The target is an RNA-binding protein from a Planctomycetota bacterium, or possibly one domain of it. Its site is a helical stretch with flanking loops, where small glycines and an aromatic ring lie between polar and charged side chains.

Target sequence: MAGSNEISRRDGLTLAQAVKAAGLAETGGQGKFIIREGQIRVNGVPETKPGAQLKVGDRIAMDGEPEWIVTE

Starting sequence of the 92-residue minibinder: MKLERFFSLFSSATDEQKDSVYDSASKISDSLEDDKELKKLIISLPRVAASKETISTRVSIMTTLIEEAREKGANIEEFRKYIDQLIDILSR

In silico complex, binder last:
């Protein structure tokens, strides 16, 4: 089994960047589409802004996919 | 209805063509205020197209969604026109 589902925040991370990095979307356009339609939850709450800034400890989820956590 | 053609074209489309479909579906959805079930169909179409299912399964899923929406009063003739528009994007 691979390691944790983690995405590094480093100097900054938007939800759109995280969704693409997690492989929840294949393209930037798909990522924005699924975020705007409410398919992505941040800490259990739908987030519809692709540019939303994420912080360390945020949890990103989509139905039918493993949860991801934002790290340093 | 041209579901199989749409899914086949989407499967072989470039990332740029796929993104044009996502953008167009979003704009169509935003323009619909009073037909909630039609909005759901428009949004479902690219979601199903991007799934890992076979084309036959994608057609079956959408056919079920279309029938459910029709029973709830969605404008299926309008949906058919939107599929044609999205096919045009993928055919360019």
């Amino acid at each position: 089994m691979a390691g944790s589902n983690e995405i590094s925040r480093r100097d900054g991370l938007t939800l759109a960047q995280a969704v693409k990095a997690a492989g929840l979307a294949e393209t930037g356009g798909q990522g924005k589409f699924i975020i705007r339609e409410g398919q992505i939850r941040v800490n259990g709450v739908p987030e519809t802004k692709p540019g939303a800034q994420l912080k360390v400890g945020d949890r990103i989820a989509m139905d039918g996919e493993p949860e991801w956590i934002v790290t340093e | 209805m041209k579901l199989e053609r749409f899914f086949s074209l989407f499967s072989s489309a470039t990332d740029e063509q796929k993104d044009s479909v996502y953008d167009s579906a979003s704009k169509i959805s935003d323009s619909l205020e009073d037909d909630k079930e039609l909005k759901k169909l428009i949004i479902s179409l690219p979601r199903v197209a991007a799934s890992k299912e076979t084309i036959s399964t994608r057609v079956s899923i959408m056919t079920t969604l279309i029938e459910e929406a029709r029973e709830k009063g969605a404008n299926i003739e309008e949906f058919r026109k939107y599929i044609d528009q999205l096919i045009d994007i993928l055919s360019r």

At one end of the site is a target loop carrying Glu26 and Thr27. The helical part presents Gly28, Gly29, Gln30, Phe33, Ile34, Arg36 and Glu37, and Gln39 follows in another loop. The binder meets this surface with its second and third helices. From the second, Asp15 rests against target Thr27, Asp19 hydrogen bonds to Thr27 and the backbone of Gly29, and Tyr22 lies across Gly29, Gln30 and Phe33. From the third, Ile43 contacts target Phe33 and Glu37, and Pro46 also leans on Phe33.

All structures and outcomes here are computed rather than measured, with each shift in binding reflecting how favorably a variant's predicted interface is judged. Every round alters the best design so far, called the reference, and is compared with it.

The first round changes binder Pro46 to Lys, and computed binding goes down sharply. Proline offers a compact hydrocarbon ring to target Phe33, whereas with lysine the binder cannot be placed reliably on the target. A likely reason is that a charged group is costly to bury beside this nonpolar surface. The starting design remains the reference.

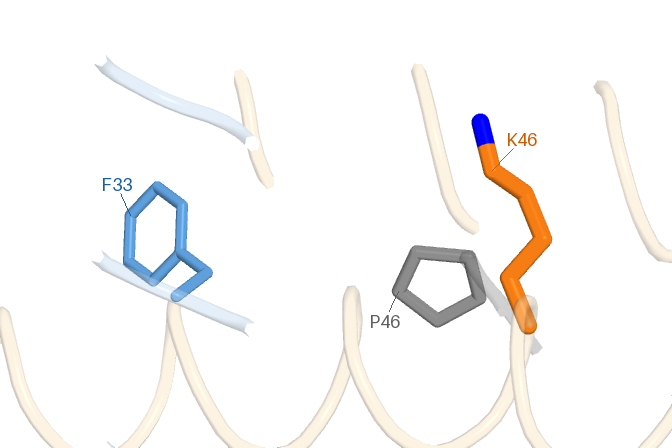
Binder Pro46 to Lys beside target Phe33, with the old side chain in gray, the new one in orange and target residues in blue. Only one of the repeated predictions is pictured each time, with dashes for its possible hydrogen bonds; only those that persist from model to model count as bonds in the text.

Round two changes binder Tyr22 to Met and Phe79 to Tyr, a pair predicted to be severely damaging. Tyr22 covers target Gly29, Gln30 and Phe33 in the reference, while Phe79, in the fifth helix, has no lasting contact with the target. The variant has no dependable binding arrangement. Location makes the loss of the Tyr22 ring the likelier cause, although this round cannot separate the changes, and neither is kept.

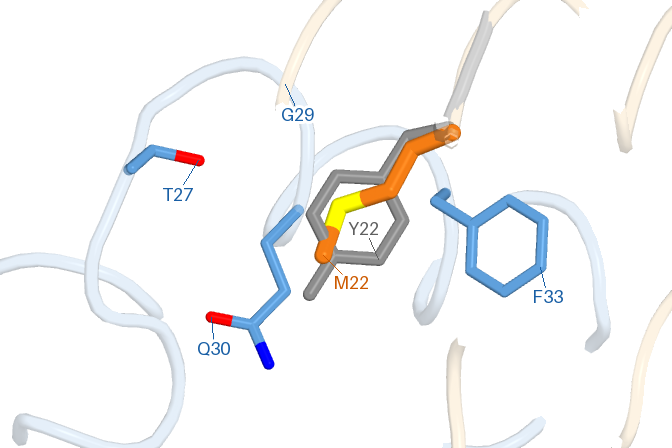
Binder Tyr22 to Met near target Thr27, Gly29, Gln30 and Phe33, with the variant laid onto the earlier design's pose.

With binder Arg47 to Leu, in round three, computed binding goes up. The arginine, in the third helix, only grazes target Gln39. Leucine instead settles against target Phe33, and binder Ala25 now meets the same ring from the second helix. A branched hydrocarbon plausibly suits this aromatic neighborhood better than a long, charged side chain, helping the helices close around Phe33. The Leu47 design becomes the reference.

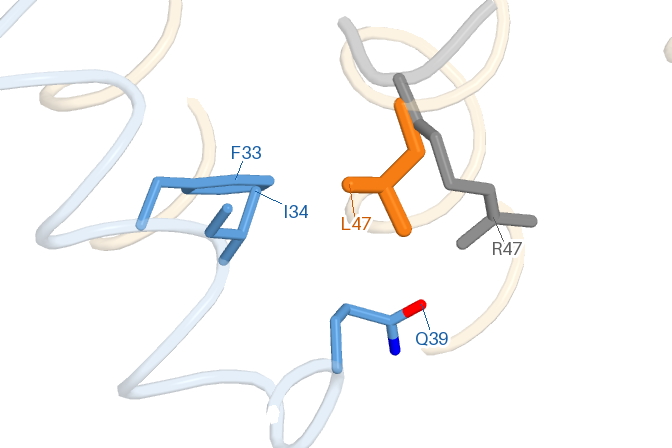
Binder Arg47 to Leu with target Phe33, Ile34 and Gln39.

Round four combines binder Ala25 to Gly with Lys52 to Ala, and the variant is expected to be a weaker binder. Without its methyl group, position 25 hardly reaches target Phe33, and binder Ile43 loses its contact with that ring too. In a binder loop, Ala52 gives up the lysine's faint contact with target Glu65. Thinner packing around Phe33 could explain the decline, though a lost charge attraction may contribute. Both changes are dropped.

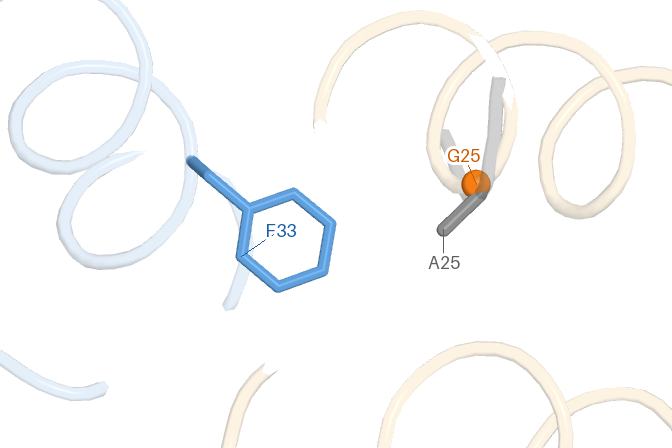
Binder Ala25 to Gly next to target Phe33.

Changing binder Ser26 to Asn and Ala50 to Glu in round five sends computed binding far down. Both original residues are small and sit at the margin of contact, Ser26 by target Phe33 and Ala50 by target Gln30. With larger polar groups at both places, the position of the binder becomes uncertain. Crowding or the cost of shedding water may be responsible, at either position, and the reference stands.

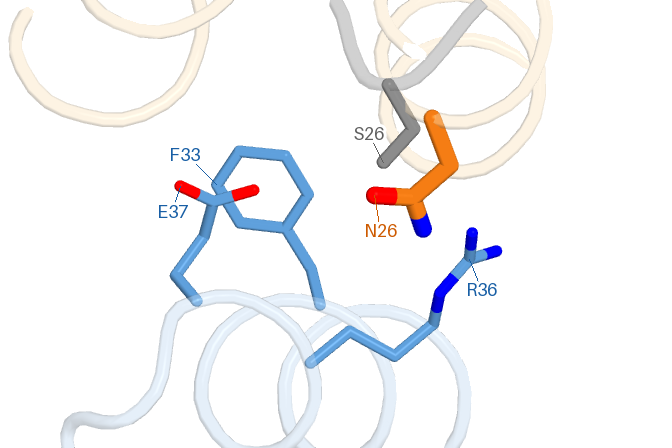
Binder Ser26 to Asn with target Phe33, Arg36 and Glu37.

In round six, binder Leu47 to Lys is predicted to be damaging. Lysine still lies against target Phe33, and it also reaches target Glu37 to form a salt bridge, but binder Ala25 loses its contact with Phe33. An exposed salt bridge competes with water and often yields little, so it may not repay the looser fit around the ring. Leucine, now preferred over both arginine and lysine, stays.

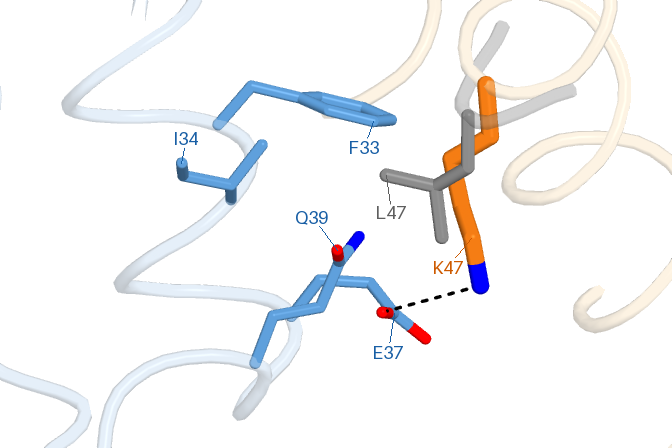
Binder Leu47 to Lys among target Phe33, Ile34, Glu37 and Gln39.

Round seven changes binder Asp15 to Pro and Asp19 to Phe, and a much weaker binder is expected. In the reference, both aspartates meet target Thr27, and Asp19 hydrogen bonds to it and to the Gly29 backbone. No trustworthy complex emerges for the variant. A phenylalanine side chain cannot make those hydrogen bonds, and proline restricts the backbone, so either change could unsettle this end of the interface. The aspartates are retained.

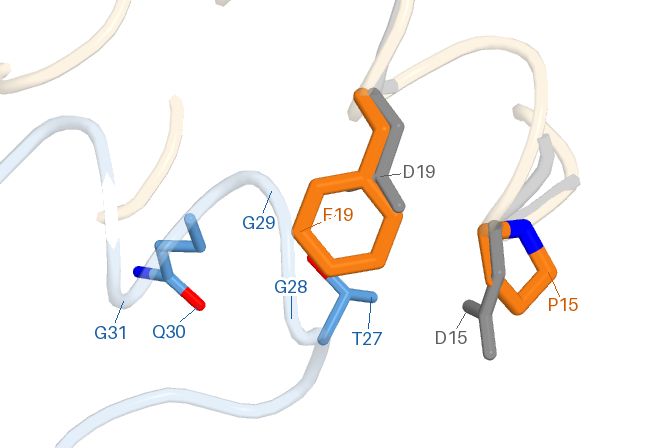
Binder Asp15 to Pro and Asp19 to Phe by target Thr27 through Gly31, with the variant laid onto the earlier design's pose.

Binder Ala50 to Thr, in round eight, lowers computed binding. Alanine just brushes target Gln30, while threonine presses against it, so the contacts alone do not explain the loss. One possibility is that threonine, which branches close to the backbone, fits this helical position poorly. Ala50 is kept.

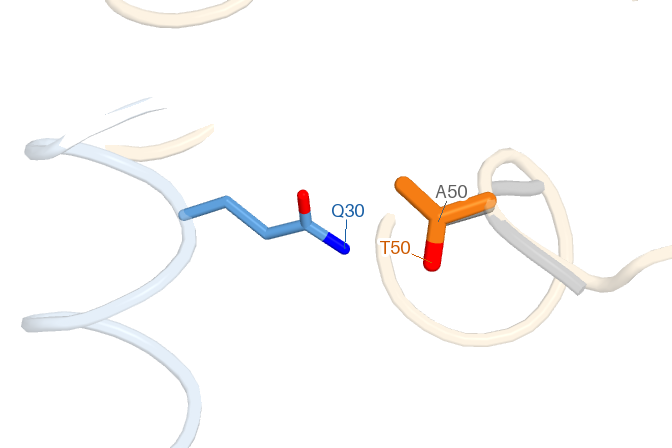
Binder Ala50 to Thr beside target Gln30.

Round nine pairs binder Asp34 to Gly with Pro46 to Gln, and computed binding falls steeply. Asp34 lies in a binder loop without any regular target contact, and Pro46 sits against target Phe33. The variant cannot be docked with confidence. A polar amide beside the ring would echo the trouble with lysine at position 46, but glycine could also loosen the loop. Neither change carries forward.

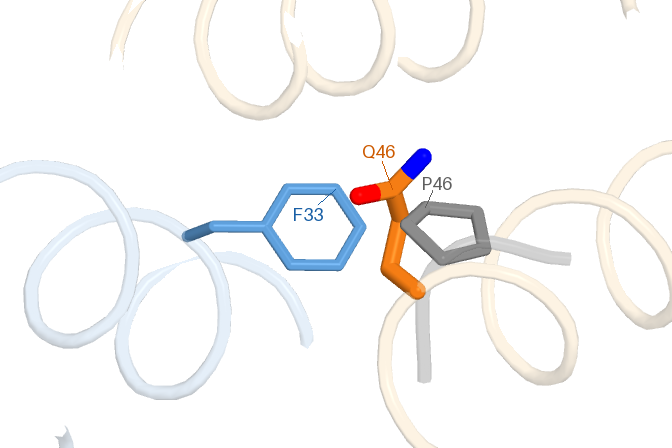
Binder Pro46 to Gln next to target Phe33.

In round ten, binder Tyr22 to Leu together with Leu47 to Met is predicted to be highly damaging. Both positions touch target Phe33 in the reference, with Tyr22 extending over Gly29 and Gln30, and the variant has no well-defined placement. Both replacements are hydrophobic, which suggests that shape matters as well. Leucine may be a poor substitute for a flat ring, although the methionine's share is unknown. The reference is unchanged.

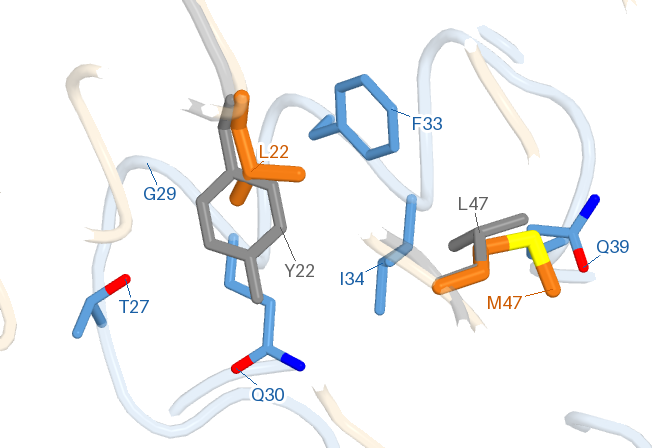
Binder Tyr22 to Leu and Leu47 to Met near target Gly29, Gln30, Phe33, Ile34 and Gln39, with the variant laid onto the earlier design's pose.

Round eleven changes binder Ala50 to Ser, which is predicted to be tolerated, with computed binding about level. Serine turns a marginal contact with target Gln30 into a hydrogen bond, perhaps merely replacing bonds that both groups could make with water. Read alongside threonine, this suggests that small size matters more here than an added contact. The reference keeps alanine.

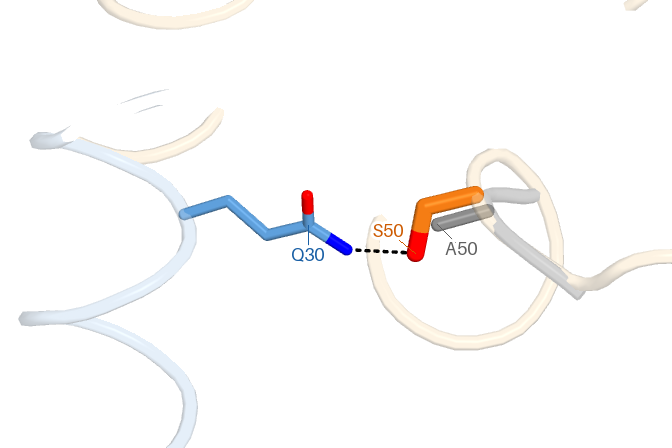
Binder Ala50 to Ser beside target Gln30.

Binder Tyr22 to Met comes alone in round twelve, and computed binding goes down by a wide margin. Once the ring spanning target Gly29, Gln30 and Phe33 is gone, the complex is again uncertain. This change is therefore enough to cause a loss like that of round two. Glycine leaves the target backbone exposed, and a broad, rigid ring probably covers it better than a flexible chain does. Tyr22 stays.

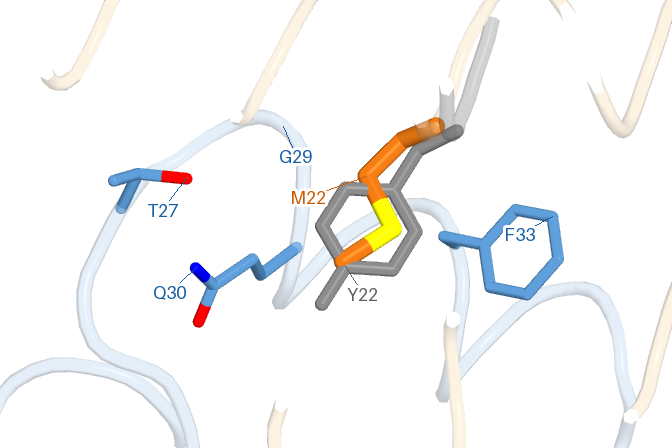
Binder Tyr22 to Met with target Thr27, Gly29, Gln30 and Phe33.

Round thirteen changes binder Ala25 to Trp and Leu47 to Met, giving what is expected to be a far weaker binder. Ala25 and Leu47 both adjoin target Phe33 in the reference, and no reliable arrangement is found after their replacement. Tryptophan may overfill a space suited to a methyl group, but the effect of Met47 is again not isolated. Both are set aside.

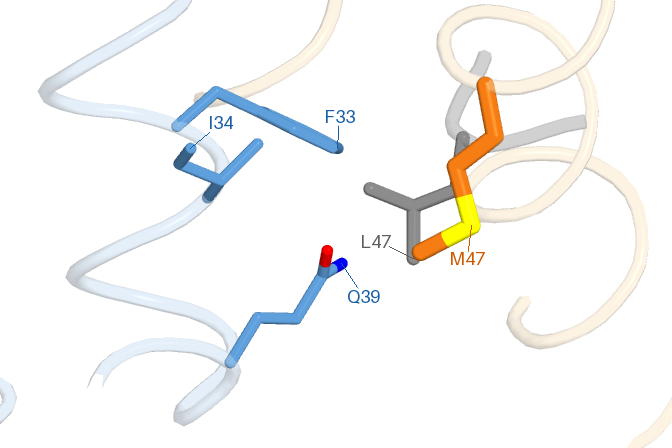
Binder Leu47 to Met with target Phe33, Ile34 and Gln39.

Round fourteen changes binder Ser26 to Gly and Ile43 to Val, and the result is expected to be a stronger binder. Gly26 skims target Phe33, as serine does, and now Glu37 as well. Val43 keeps the isoleucine's contact with Glu37 but no longer rests on Phe33. Elsewhere, binder Ser29 gains a hydrogen bond to Glu37, and binder Asp30 comes near that same residue despite their like charges. The smaller side chains may let the second helix approach this end of the site, though neither can take the credit alone. Both join Leu47 in the new reference.

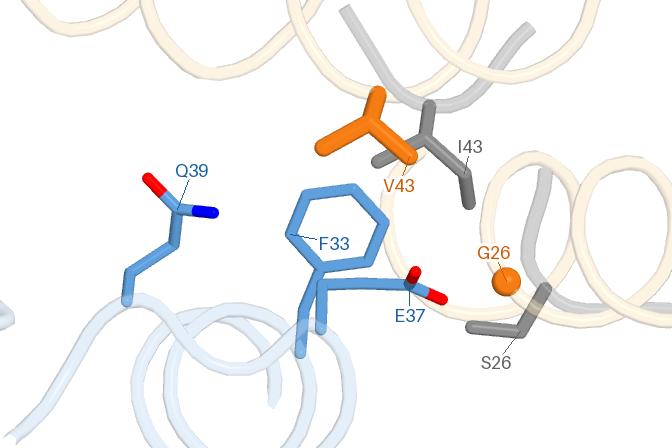
Binder Ser26 to Gly and Ile43 to Val with target Phe33, Glu37 and Gln39.

With binder Val43 to Leu in round fifteen, computed binding drops heavily. Leucine touches target Phe33 as well as Glu37, yet binder Ser29 loses its hydrogen bond to Glu37 and binder Leu47 loses a contact it has in the reference with target Gln39. Binder Asp30 also leaves the vicinity of Glu37, but any relief from repulsion is evidently too little. The larger side chain seems to prop the surfaces apart, and valine is retained.

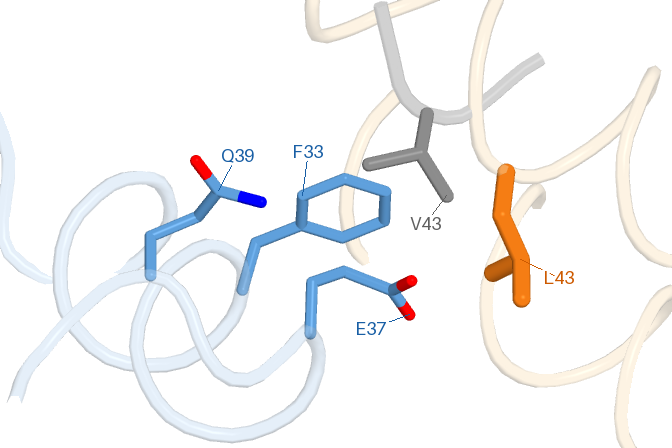
Binder Val43 to Leu among target Phe33, Glu37 and Gln39.

Round sixteen changes binder Lys18 to Glu, a charge reversal predicted to be very damaging. The lysine, in the second helix, makes only glancing contact with target Glu26, but with glutamate the binder has no convincing position. Charges act over a distance, so repulsion from Glu26 is a reasonable explanation, especially with binder Asp15 and Asp19 already nearby. Lys18 remains.

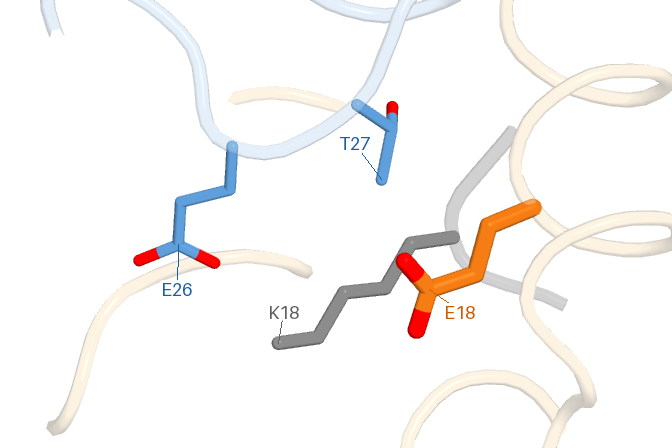
Binder Lys18 to Glu near target Glu26 and Thr27.

In round seventeen, binder Pro46 to Met is predicted to be advantageous. Methionine lies against target Phe33 as proline does, while binder Leu47 gives up its contact with the ring, so the contacts show no obvious source for the gain. Methionine may mold better to the aromatic surface or sit more comfortably in the helix. Unlike the lysine and glutamine tried here, it also keeps the position nonpolar. Met46 enters the reference.

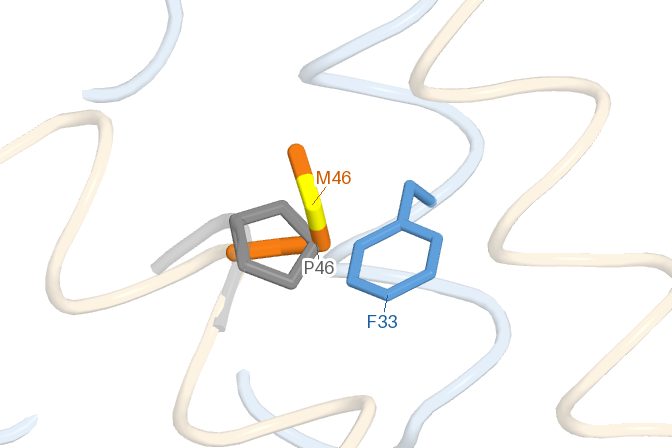
Binder Pro46 to Met beside target Phe33.

Changing binder Tyr22 to Phe in round eighteen leaves computed binding about the same. Phenylalanine covers target Gly29, Gln30 and Phe33 just as tyrosine does, and binder Val43 picks up a contact with Phe33. Set against the result for methionine, this points to the aromatic ring as the useful feature and the hydroxyl as dispensable. With no clear gain, the reference keeps Tyr22.

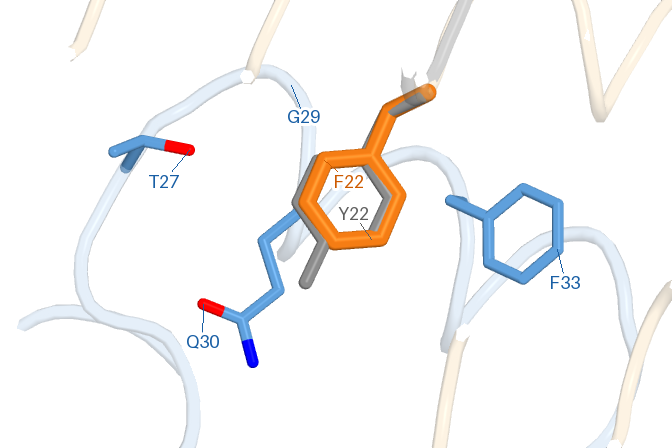
Binder Tyr22 to Phe with target Thr27, Gly29, Gln30 and Phe33.

Round nineteen changes binder Gly26 to Tyr and Met46 to Lys, and computed binding goes down greatly. Tyr26 finds no stable contact, where glycine lies just within reach of target Phe33 and Glu37. Lys46 still meets Phe33 and binder Leu47 returns to it, but the second helix suffers. Its Ala25 leaves Phe33, Ser29 loses the hydrogen bond to Glu37, and Asp30 loses a salt bridge that the reference makes with target Arg36. Bulk at position 26 may displace that helix, although lysine at 46 is suspect from the first round. Neither change is adopted.

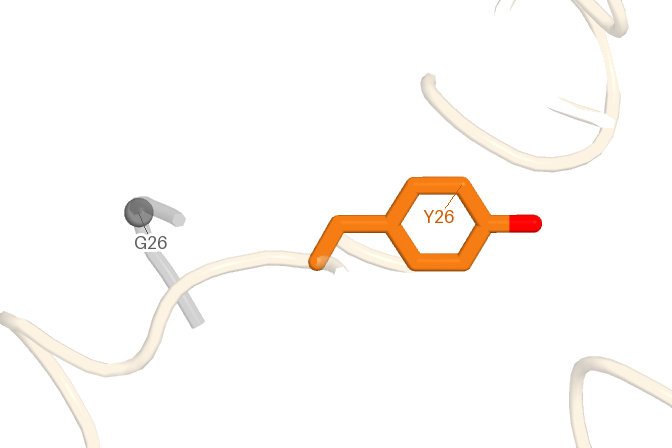
Binder Gly26 to Tyr, with the old binder laid onto the new pose and no target residue close enough to be drawn.

The best design overall is the reference from round seventeen, carrying Ser26 to Gly, Ile43 to Val, Pro46 to Met and Arg47 to Leu. It is expected to be a much stronger binder than the starting design, and its interface is predicted with confidence.

Final sequence: MKLERFFSLFSSATDEQKDSVYDSAGKISDSLEDDKELKKLIVSLMLVAASKETISTRVSIMTTLIEEAREKGANIEEFRKYIDQLIDILSR

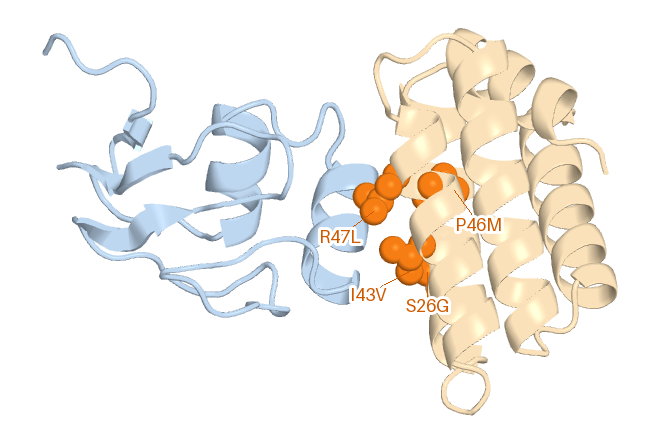
The whole final complex, with the target in pale blue, the binder in pale orange and the side chains that differ from the start as orange spheres.

For this target, the predictions favor a close nonpolar fit around Phe33. On the binder, that means an aromatic ring at position 22, either Tyr or Phe, which also covers target Gly29 and Gln30, along with a small Ala at 25 and Met at 46. Leu is preferred to Arg or Lys at binder position 47, where it ends up against target Gln39.

Polar contacts hold both ends of the modelled interface. At one end, binder Lys18 forms a salt bridge with target Glu26, Asp15 rests on Thr27, and Asp19 hydrogen bonds to Thr27 and the Gly29 backbone. At the other, binder Ser29 hydrogen bonds to target Glu37 and Asp30 pairs with Arg36. Compact binder residues are favored nearby, with Gly26 and Val43 supported as a pair, and Ala or Ser suits position 50, opposite target Gln30.

The predictions argue against removing the binder's ring at 22, and against Glu at 18, Leu at 43, Lys at 46 or Thr at 50. Bulk at 25 or 26 and replacement of the aspartates at 15 and 19 also look unfavorable, though that evidence comes only from paired changes. An added hydrogen bond, salt bridge or nonpolar contact does not by itself raise computed binding, so each needs weighing against what happens to the fit around it.